# Design review: an antibody Fv against a Streptomyces DUF6415 protein

The target is a DUF6415 family natural product biosynthesis protein from Streptomyces.

Target sequence: MNAADCPRPPSRLPALMTGDIPPLDLVTIRATARRALTERPQAMPRAEEIREITLTLRGHLELMLTEARERDGQEPGTTQWYRWTALIERTRTELDTGSGSGLYSAFTHMQALARTTNALVDFLDE

Starting Fv, with heavy chain (HC) and light chain (LC) each numbered sequentially: VH: QVQLQQSGPRLVRPSQTLSLTCAISGDSITSEGVLWSWIRQSPSRGLEWLGRTFYRGRWNNDYAVSVKSRITVNPDTSRNQFTLQLNSVTPEDTALYYCARLKIIFYGPAFDYWGQGTLVTVSS VL: QSALTQPASVSGSPGQSITISCTGTSSDIGFNNFVTWYQQHPDKAPKVLLYYVNIRASGVSSRFSGSKSGNTASLTISGLQAEDQADYHCSSLDSNGLDVFGGGTKLTVL

Computed backbone of the complex, before any changes:
Amino acid sequence: MNAADCPRPPSRLPALMTGDIPPLDLVTIRATARRALTERPQAMPRAEEIREITLTLRGHLELMLTEARERDGQEPGTTQWYRWTALIERTRTELDTGSGSGLYSAFTHMQALARTTNALVDFLDE
Amino acid sequence: QVQLQQSGPRLVRPSQTLSLTCAISGDSITSEGVLWSWIRQSPSRGLEWLGRTFYRGRWNNDYAVSVKSRITVNPDTSRNQFTLQLNSVTPEDTALYYCARLKIIFYGPAFDYWGQGTLVTVSS
Amino acid sequence: QSALTQPASVSGSPGQSITISCTGTSSDIGFNNFVTWYQQHPDKAPKVLLYYVNIRASGVSSRFSGSKSGNTASLTISGLQAEDQADYHCSSLDSNGLDVFGGGTKLTVL
Repeated sequence: MNAADCPRPPSRLPALMTGDIPPLDLVTIRATARRALTERPQAMPRAEEIREITLTLRGHLELMLTEARERDGQEPGTTQWYRWTALIERTRTELDTGSGSGLYSAFTHMQALARTTNALVDFLDE
Repeated sequence: QVQLQQSGPRLVRPSQTLSLTCAISGDSITSEGVLWSWIRQSPSRGLEWLGRTFYRGRWNNDYAVSVKSRITVNPDTSRNQFTLQLNSVTPEDTALYYCARLKIIFYGPAFDYWGQGTLVTVSS
Repeated sequence: QSALTQPASVSGSPGQSITISCTGTSSDIGFNNFVTWYQQHPDKAPKVLLYYVNIRASGVSSRFSGSKSGNTASLTISGLQAEDQADYHCSSLDSNGLDVFGGGTKLTVL
């Protein structure tokens, strides 16, 4: 046993990046969007939950934007190019937009991010 | 504020070439997420998309099948304008010609700015 | 011979609701949600009303709404007003990413 076997946990990123690296963890990303969009007939989520989900969605969107830039070679003028271009512009705009003030504004913003997340995941899964 | 200013002749003889120019102010012809189009309108037919030019790493052109053997749309980066050339015109090419910007926005594209229109008559 | 089919004319009285259809194929209206509606008054260029089927352009009244089912998109104008008298055009992107237009509909407000 050498000193390289220290108790530090193995990094998943280096292992994932040494070969055929799978795409982003789209299953987890979809699950977060689903949490944000789950119907709640009785009450809105608490402010803390909205904040937590919003931060997670923003992180997911930033990662997917990076992946989208690496795939920026869609054949110009095709329908897929239009869908991709509009979705990137929407994502960028929503990430630059604050959630506003008040519970309704924050909730509406969270759900907009979640819908954009689902759309971007769908394109990355294709 | 984006403005599209059209210029060109309004009377063209059959078999000649129709040439129109669209000068752009308030935007660049090389802006990402926009496409520059020519659209015509006849009294009996409504709007007809003719073709486009746009910049994405290189210049791209697409033309409607109905005119693609006769049409050219050219960008001019130094003058921030683009042109329509339609060869071998007939009286059926008589129409009100528009240039327009297709902007790709949040959910999709729309023609958000149009030139003032140029009525071109093709007649002997 | 427009790629998308619209009725040539529709009419309605003030306060009524009217609907204008735009029918295409599975290669355009049925292929994606890039459907746009334009309003055109006499001697003016077209102006965007709705894009992406049902998103209103800035400054457009909530009396204008849109929908799509299969290969047909619809523009609905509720609470019809005299200033709504105009030509209405639909457009789509086809499966090749090229623009196609409807033949236009003249709306007469009685």

All structures and binding changes here are computational predictions, not laboratory measurements.

## 1. HC Tyr107

With phenylalanine in place of HC Tyr107, the mutant ranks level with the starting Fv, which remains the parent sequence. Either ring lies against target Arg90, so the hydroxyl appears to add little in this background.

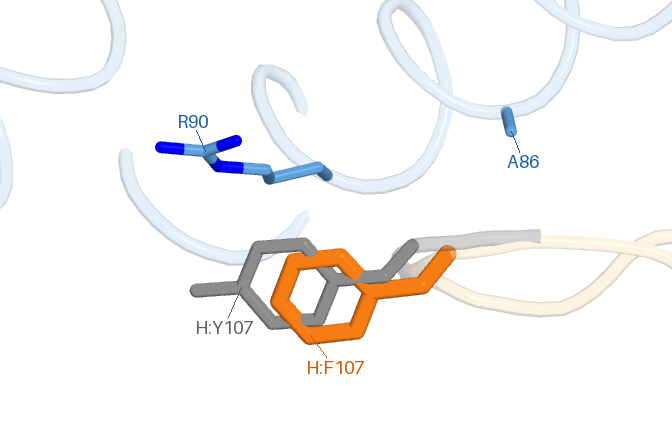
Phenylalanine (orange) in place of HC Tyr107 (gray), with target Ala86 and Arg90 (blue). These views use one predicted model apiece and draw its polar contacts as dashes; the discussion ignores those that don't recur across predictions.

## 2. HC Tyr107 and LC Asn32

Phenylalanine in place of HC Tyr107, together with serine in place of LC Asn32, is predicted to weaken binding. LC Asn32 only grazes target Thr79 and Arg83, and the mutant has no reliable pose to explain the loss. Since the phenylalanine is tolerated alone, suspicion falls on the serine or the combination.

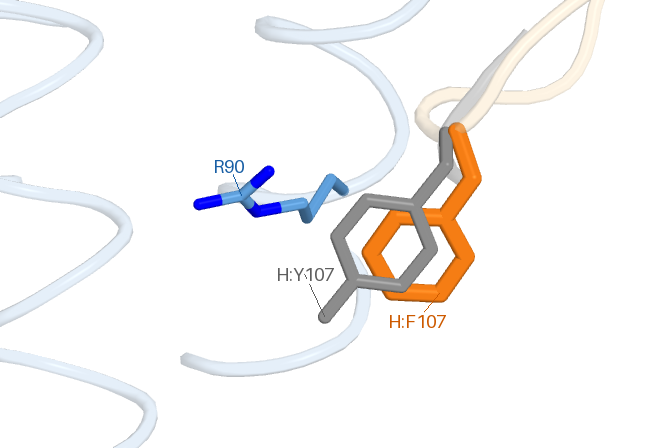
Phenylalanine in place of HC Tyr107, overlaid on the parent pose beside target Arg90.

## 3. HC Ile104 and Phe106

A mutant with asparagine in place of HC Ile104 and leucine in place of HC Phe106 scores below the parent sequence. In the parent's CDR-H3, the isoleucine rests on target Trp81, Tyr82, Thr85 and Ala86, and the phenylalanine on target Thr93. A polar amide may suit the largely hydrophobic patch poorly, but the mutant's placement is uncertain and the two effects cannot be separated.

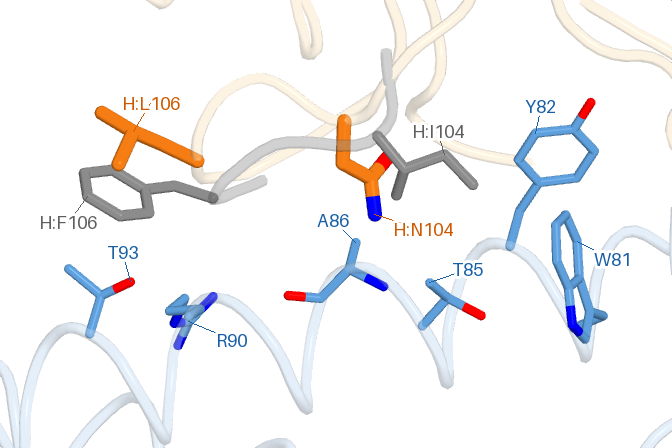
Asparagine and leucine in place of HC Ile104 and Phe106, overlaid on the parent pose with target Trp81, Tyr82 and Thr93.

## 4. LC Gly97

Histidine in place of LC Gly97 is predicted to be damaging. This CDR-L3 glycine brushes target Gly77, Thr78, Thr79 and Tyr82, where a loop enters a helix. There may be no room for a ring, though no dependable model of the mutant confirms this.

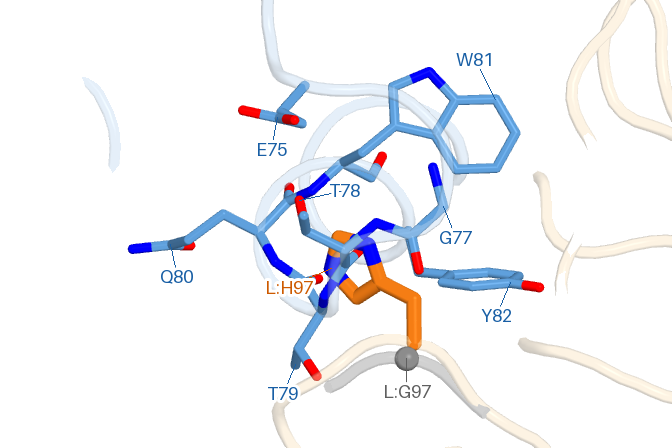
Histidine in place of LC Gly97, overlaid on the parent pose with target Gly77 through Tyr82.

## 5. HC Ile105

With leucine in place of HC Ile105, the mutant ranks higher and becomes the parent sequence. Both isomers make only glancing contact with target Ala86. Elsewhere, LC Phe34 gains packing against target Thr79, while LC Ser95 loses its backbone hydrogen bond to that residue. The altered branching may reseat the Fv a little, but the local contacts do not explain the gain.

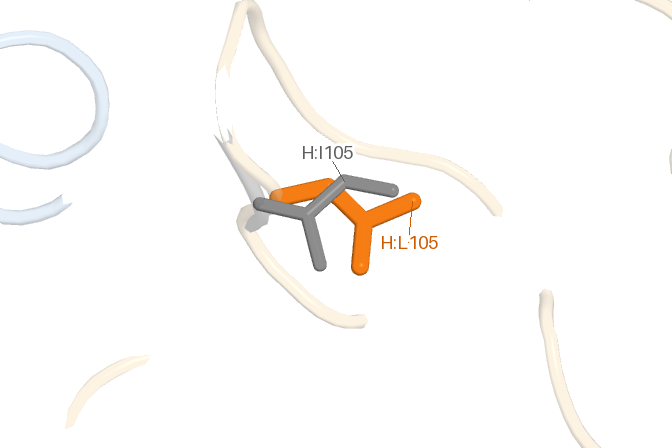
Leucine in place of HC Ile105, with no target residue close enough to draw.

## 6. HC Ile104

Tyrosine in place of HC Ile104 is expected to give a much weaker binder. The isoleucine fits against the target helix from Trp81 to Ala86, whereas the mutant cannot be placed with confidence. A long, rigid phenol is probably too bulky for this site.

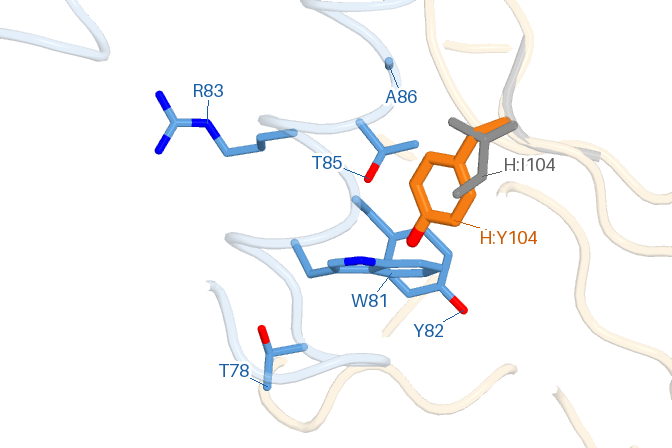
Tyrosine in place of HC Ile104, overlaid on the parent pose with target Trp81, Tyr82, Thr85 and Ala86.

## 7. HC Arg56

Tyrosine in place of HC Arg56 is predicted to strengthen binding and is carried forward. In the parent sequence, this CDR-H2 arginine forms a salt bridge with target Asp72 and leans on Pro76. Tyrosine hydrogen-bonds to the same aspartate and packs against both target Pro76 and Trp81. The added aromatic packing plausibly outweighs the lost charge pair.

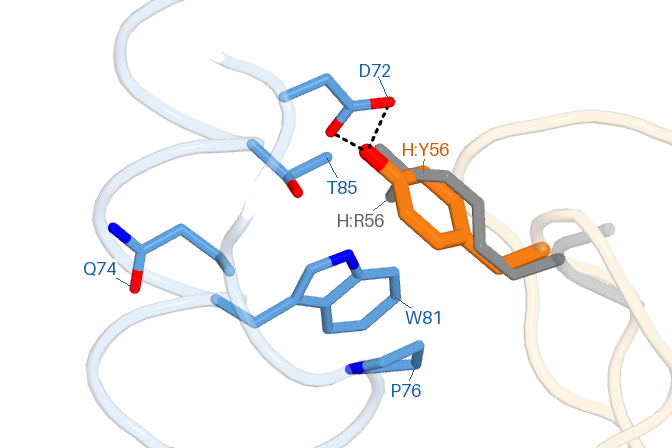
Tyrosine in place of HC Arg56, with target Asp72, Pro76 and Trp81.

## 8. HC Ile104

The mutant with histidine in place of HC Ile104 scores far below the parent sequence. No trustworthy pose shows whether any packing on target Trp81, Tyr82, Thr85 and Ala86 survives. Read alongside the asparagine and tyrosine mutants, this suggests that the patch prefers a compact aliphatic side chain to a polar or aromatic one.

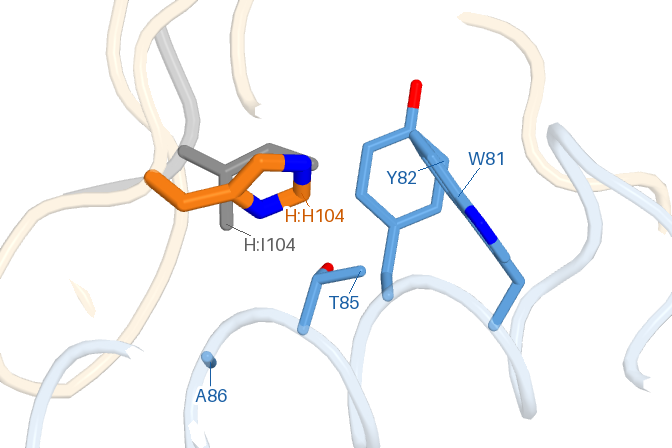
Histidine in place of HC Ile104, with target Trp81, Tyr82, Thr85 and Ala86.

## 9. HC Tyr56 and Phe106

Arginine in place of HC Tyr56 and histidine in place of HC Phe106 are together predicted to be tolerated, and the parent sequence stays. Arginine recovers the salt bridge to target Asp72 but gives up Trp81. The phenylalanine contacts target Arg90, Thr93 and Glu94; histidine contacts Glu89, Arg90 and Thr93 and hydrogen-bonds to the threonine. Because the arginine undoes a favorable substitution, the histidine may be making up the difference.

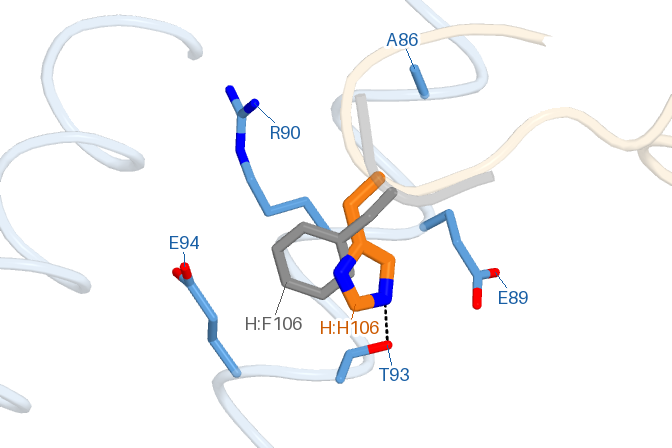
Histidine in place of HC Phe106, with target Glu89, Arg90, Thr93 and Glu94.

## 10. LC Gly97

Aspartate in place of LC Gly97 ranks far lower than the parent sequence. The mutant's binding geometry is unresolved, but a carboxylate beside target Gly77 through Thr79 and Tyr82 could be both crowded and cut off from water. As with histidine, the likely lesson is that this position needs to stay small.

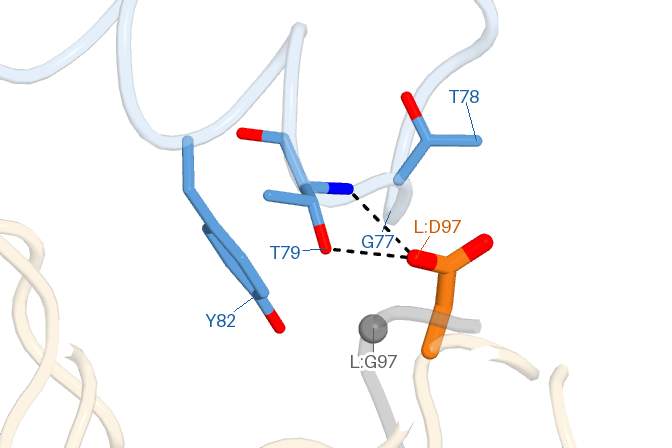
Aspartate in place of LC Gly97, with target Gly77, Thr78, Thr79 and Tyr82.

## 11. HC Tyr56 and LC Phe34

Combining lysine in place of HC Tyr56 with aspartate in place of LC Phe34 is predicted to be severely damaging. Charged groups replace two rings, the tyrosine covering target Pro76 and Trp81 and the phenylalanine covering target Thr79, Tyr82 and Arg83. Lost packing is a reasonable explanation, but no credible pose emerges and neither substitution can be blamed alone.

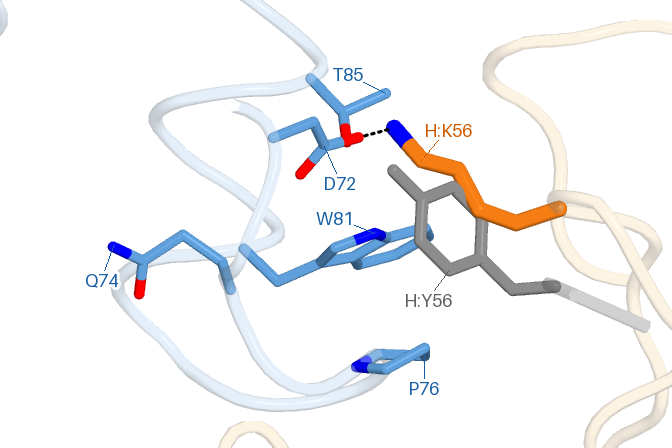
Lysine in place of HC Tyr56, with target Asp72, Pro76 and Trp81.

## 12. HC Arg52

Leucine in place of HC Arg52 is predicted to weaken binding greatly. The arginine hydrogen-bonds to the backbone of target Gly77 and to target Tyr82, bridging loop and helix. A leucine side chain can make neither bond, which probably accounts for the loss, although the mutant's own contacts are uncertain.

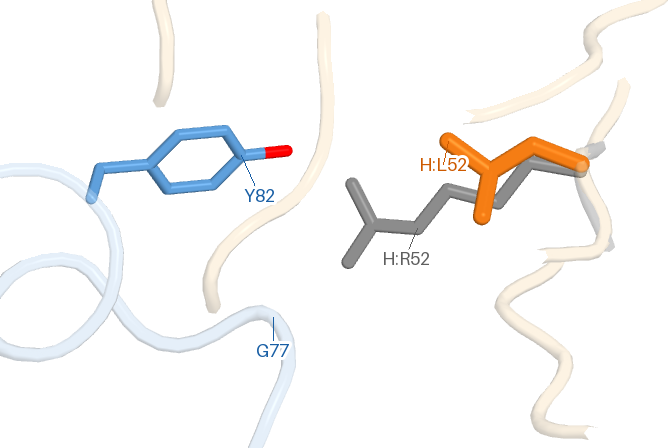
Leucine in place of HC Arg52, overlaid on the parent pose with target Gly77 and Tyr82.

## 13. LC Asn96

Aspartate in place of LC Asn96 scores about the same as the parent sequence and is not retained. Asparagine skims target Gly77 and Thr78, and aspartate only Gly77. Unlike the neighboring LC Gly97, this position seems peripheral enough to accept a charge.

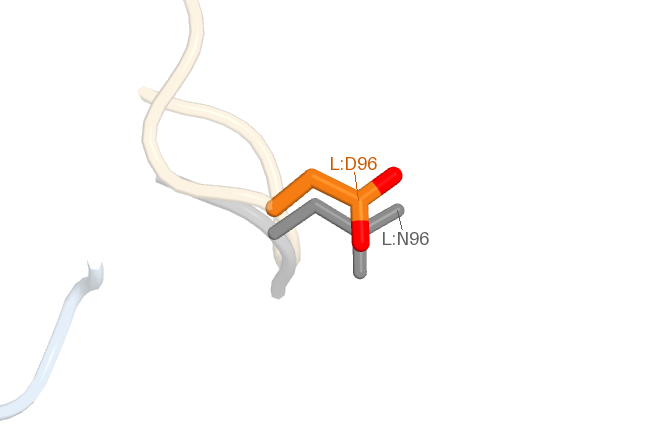
Aspartate in place of LC Asn96, with no target residue near enough to show.

## 14. HC Leu35

With tryptophan in place of HC Leu35, the mutant is expected to be a far weaker binder. The CDR-H1 leucine nestles against target Trp81 and Tyr82. The mutant yields no convincing complex, perhaps because an indole overfills the space beside those rings.

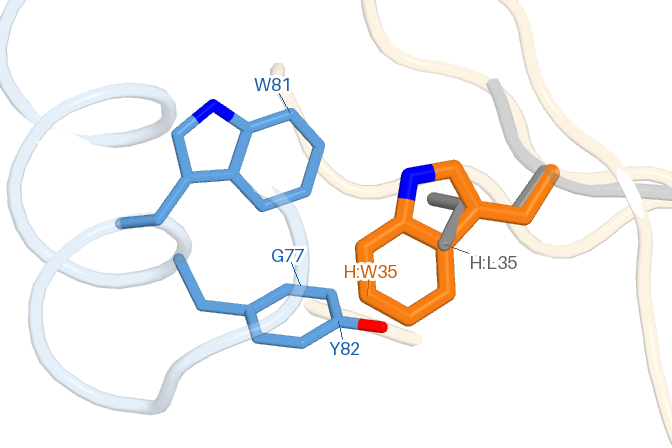
Tryptophan in place of HC Leu35, overlaid on the parent pose with target Gly77, Trp81 and Tyr82.

## 15. HC Gly33 and Phe106

Asparagine in place of HC Gly33, paired with proline in place of HC Phe106, is predicted to be highly advantageous, and both are kept. The glycine scarcely reaches target Thr85, whereas asparagine packs against target Glu89 and hydrogen-bonds to it. Proline keeps the contacts with target Arg90 and Thr93 and exchanges Glu94 for Glu89. HC Tyr107 also gains a hydrogen bond to target Arg90. New polar contacts and a stiffer CDR-H3 may both help, but neither substitution is tested alone.

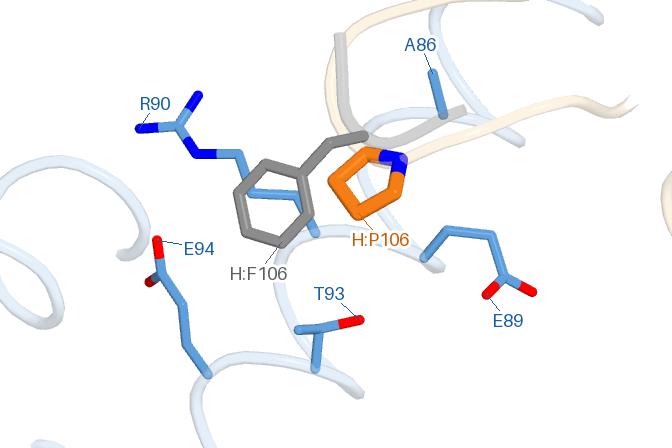
Proline in place of HC Phe106, with target Glu89, Arg90, Thr93 and Glu94.

## The resulting design and what the target favors

The best design overall is mutant 15: VH: QVQLQQSGPRLVRPSQTLSLTCAISGDSITSENVLWSWIRQSPSRGLEWLGRTFYYGRWNNDYAVSVKSRITVNPDTSRNQFTLQLNSVTPEDTALYYCARLKILPYGPAFDYWGQGTLVTVSS VL: QSALTQPASVSGSPGQSITISCTGTSSDIGFNNFVTWYQQHPDKAPKVLLYYVNIRASGVSSRFSGSKSGNTASLTISGLQAEDQADYHCSSLDSNGLDVFGGGTKLTVL

It carries HC Asn33, Tyr56, Leu105 and Pro106 and ranks far higher than the starting Fv. Its interface is predicted with moderate confidence.

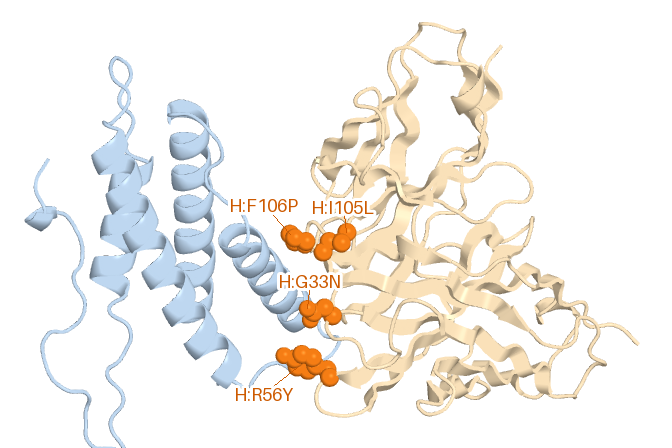
The final complex, with the target pale blue, the Fv pale orange and side chains that differ from the start as orange spheres.

The predictions favor a closely fitted hydrophobic surface around target Trp81 and Tyr82. HC Leu35 and Ile104 contact both rings and appear best kept aliphatic, while HC Leu102, HC Pro109, LC Phe34 and LC Leu93 surround the tyrosine. HC Arg52 supplies hydrogen bonds worth preserving, and LC Asp94 and Ser95 hold target Thr79 through backbone hydrogen bonds in the final model.

Beside target Pro76 and Trp81, the predictions favor tyrosine at HC 56, probably for its packing, since its bond to target Asp72 is absent from the final model. Along the helix, they favor leucine at HC 105, and the pair HC Asn33 and Pro106 facing target Glu89. HC Tyr107 bonds to target Arg90 in this setting, so its hydroxyl may no longer be dispensable.

LC 96 accepts aspartate. The predictions argue against polar or aromatic residues at HC 104, tryptophan's bulk at HC 35, a nonpolar replacement for HC Arg52 and larger residues at LC Gly97. They also disfavor charges at HC 56 and LC 34 together and, less certainly, serine at LC 32.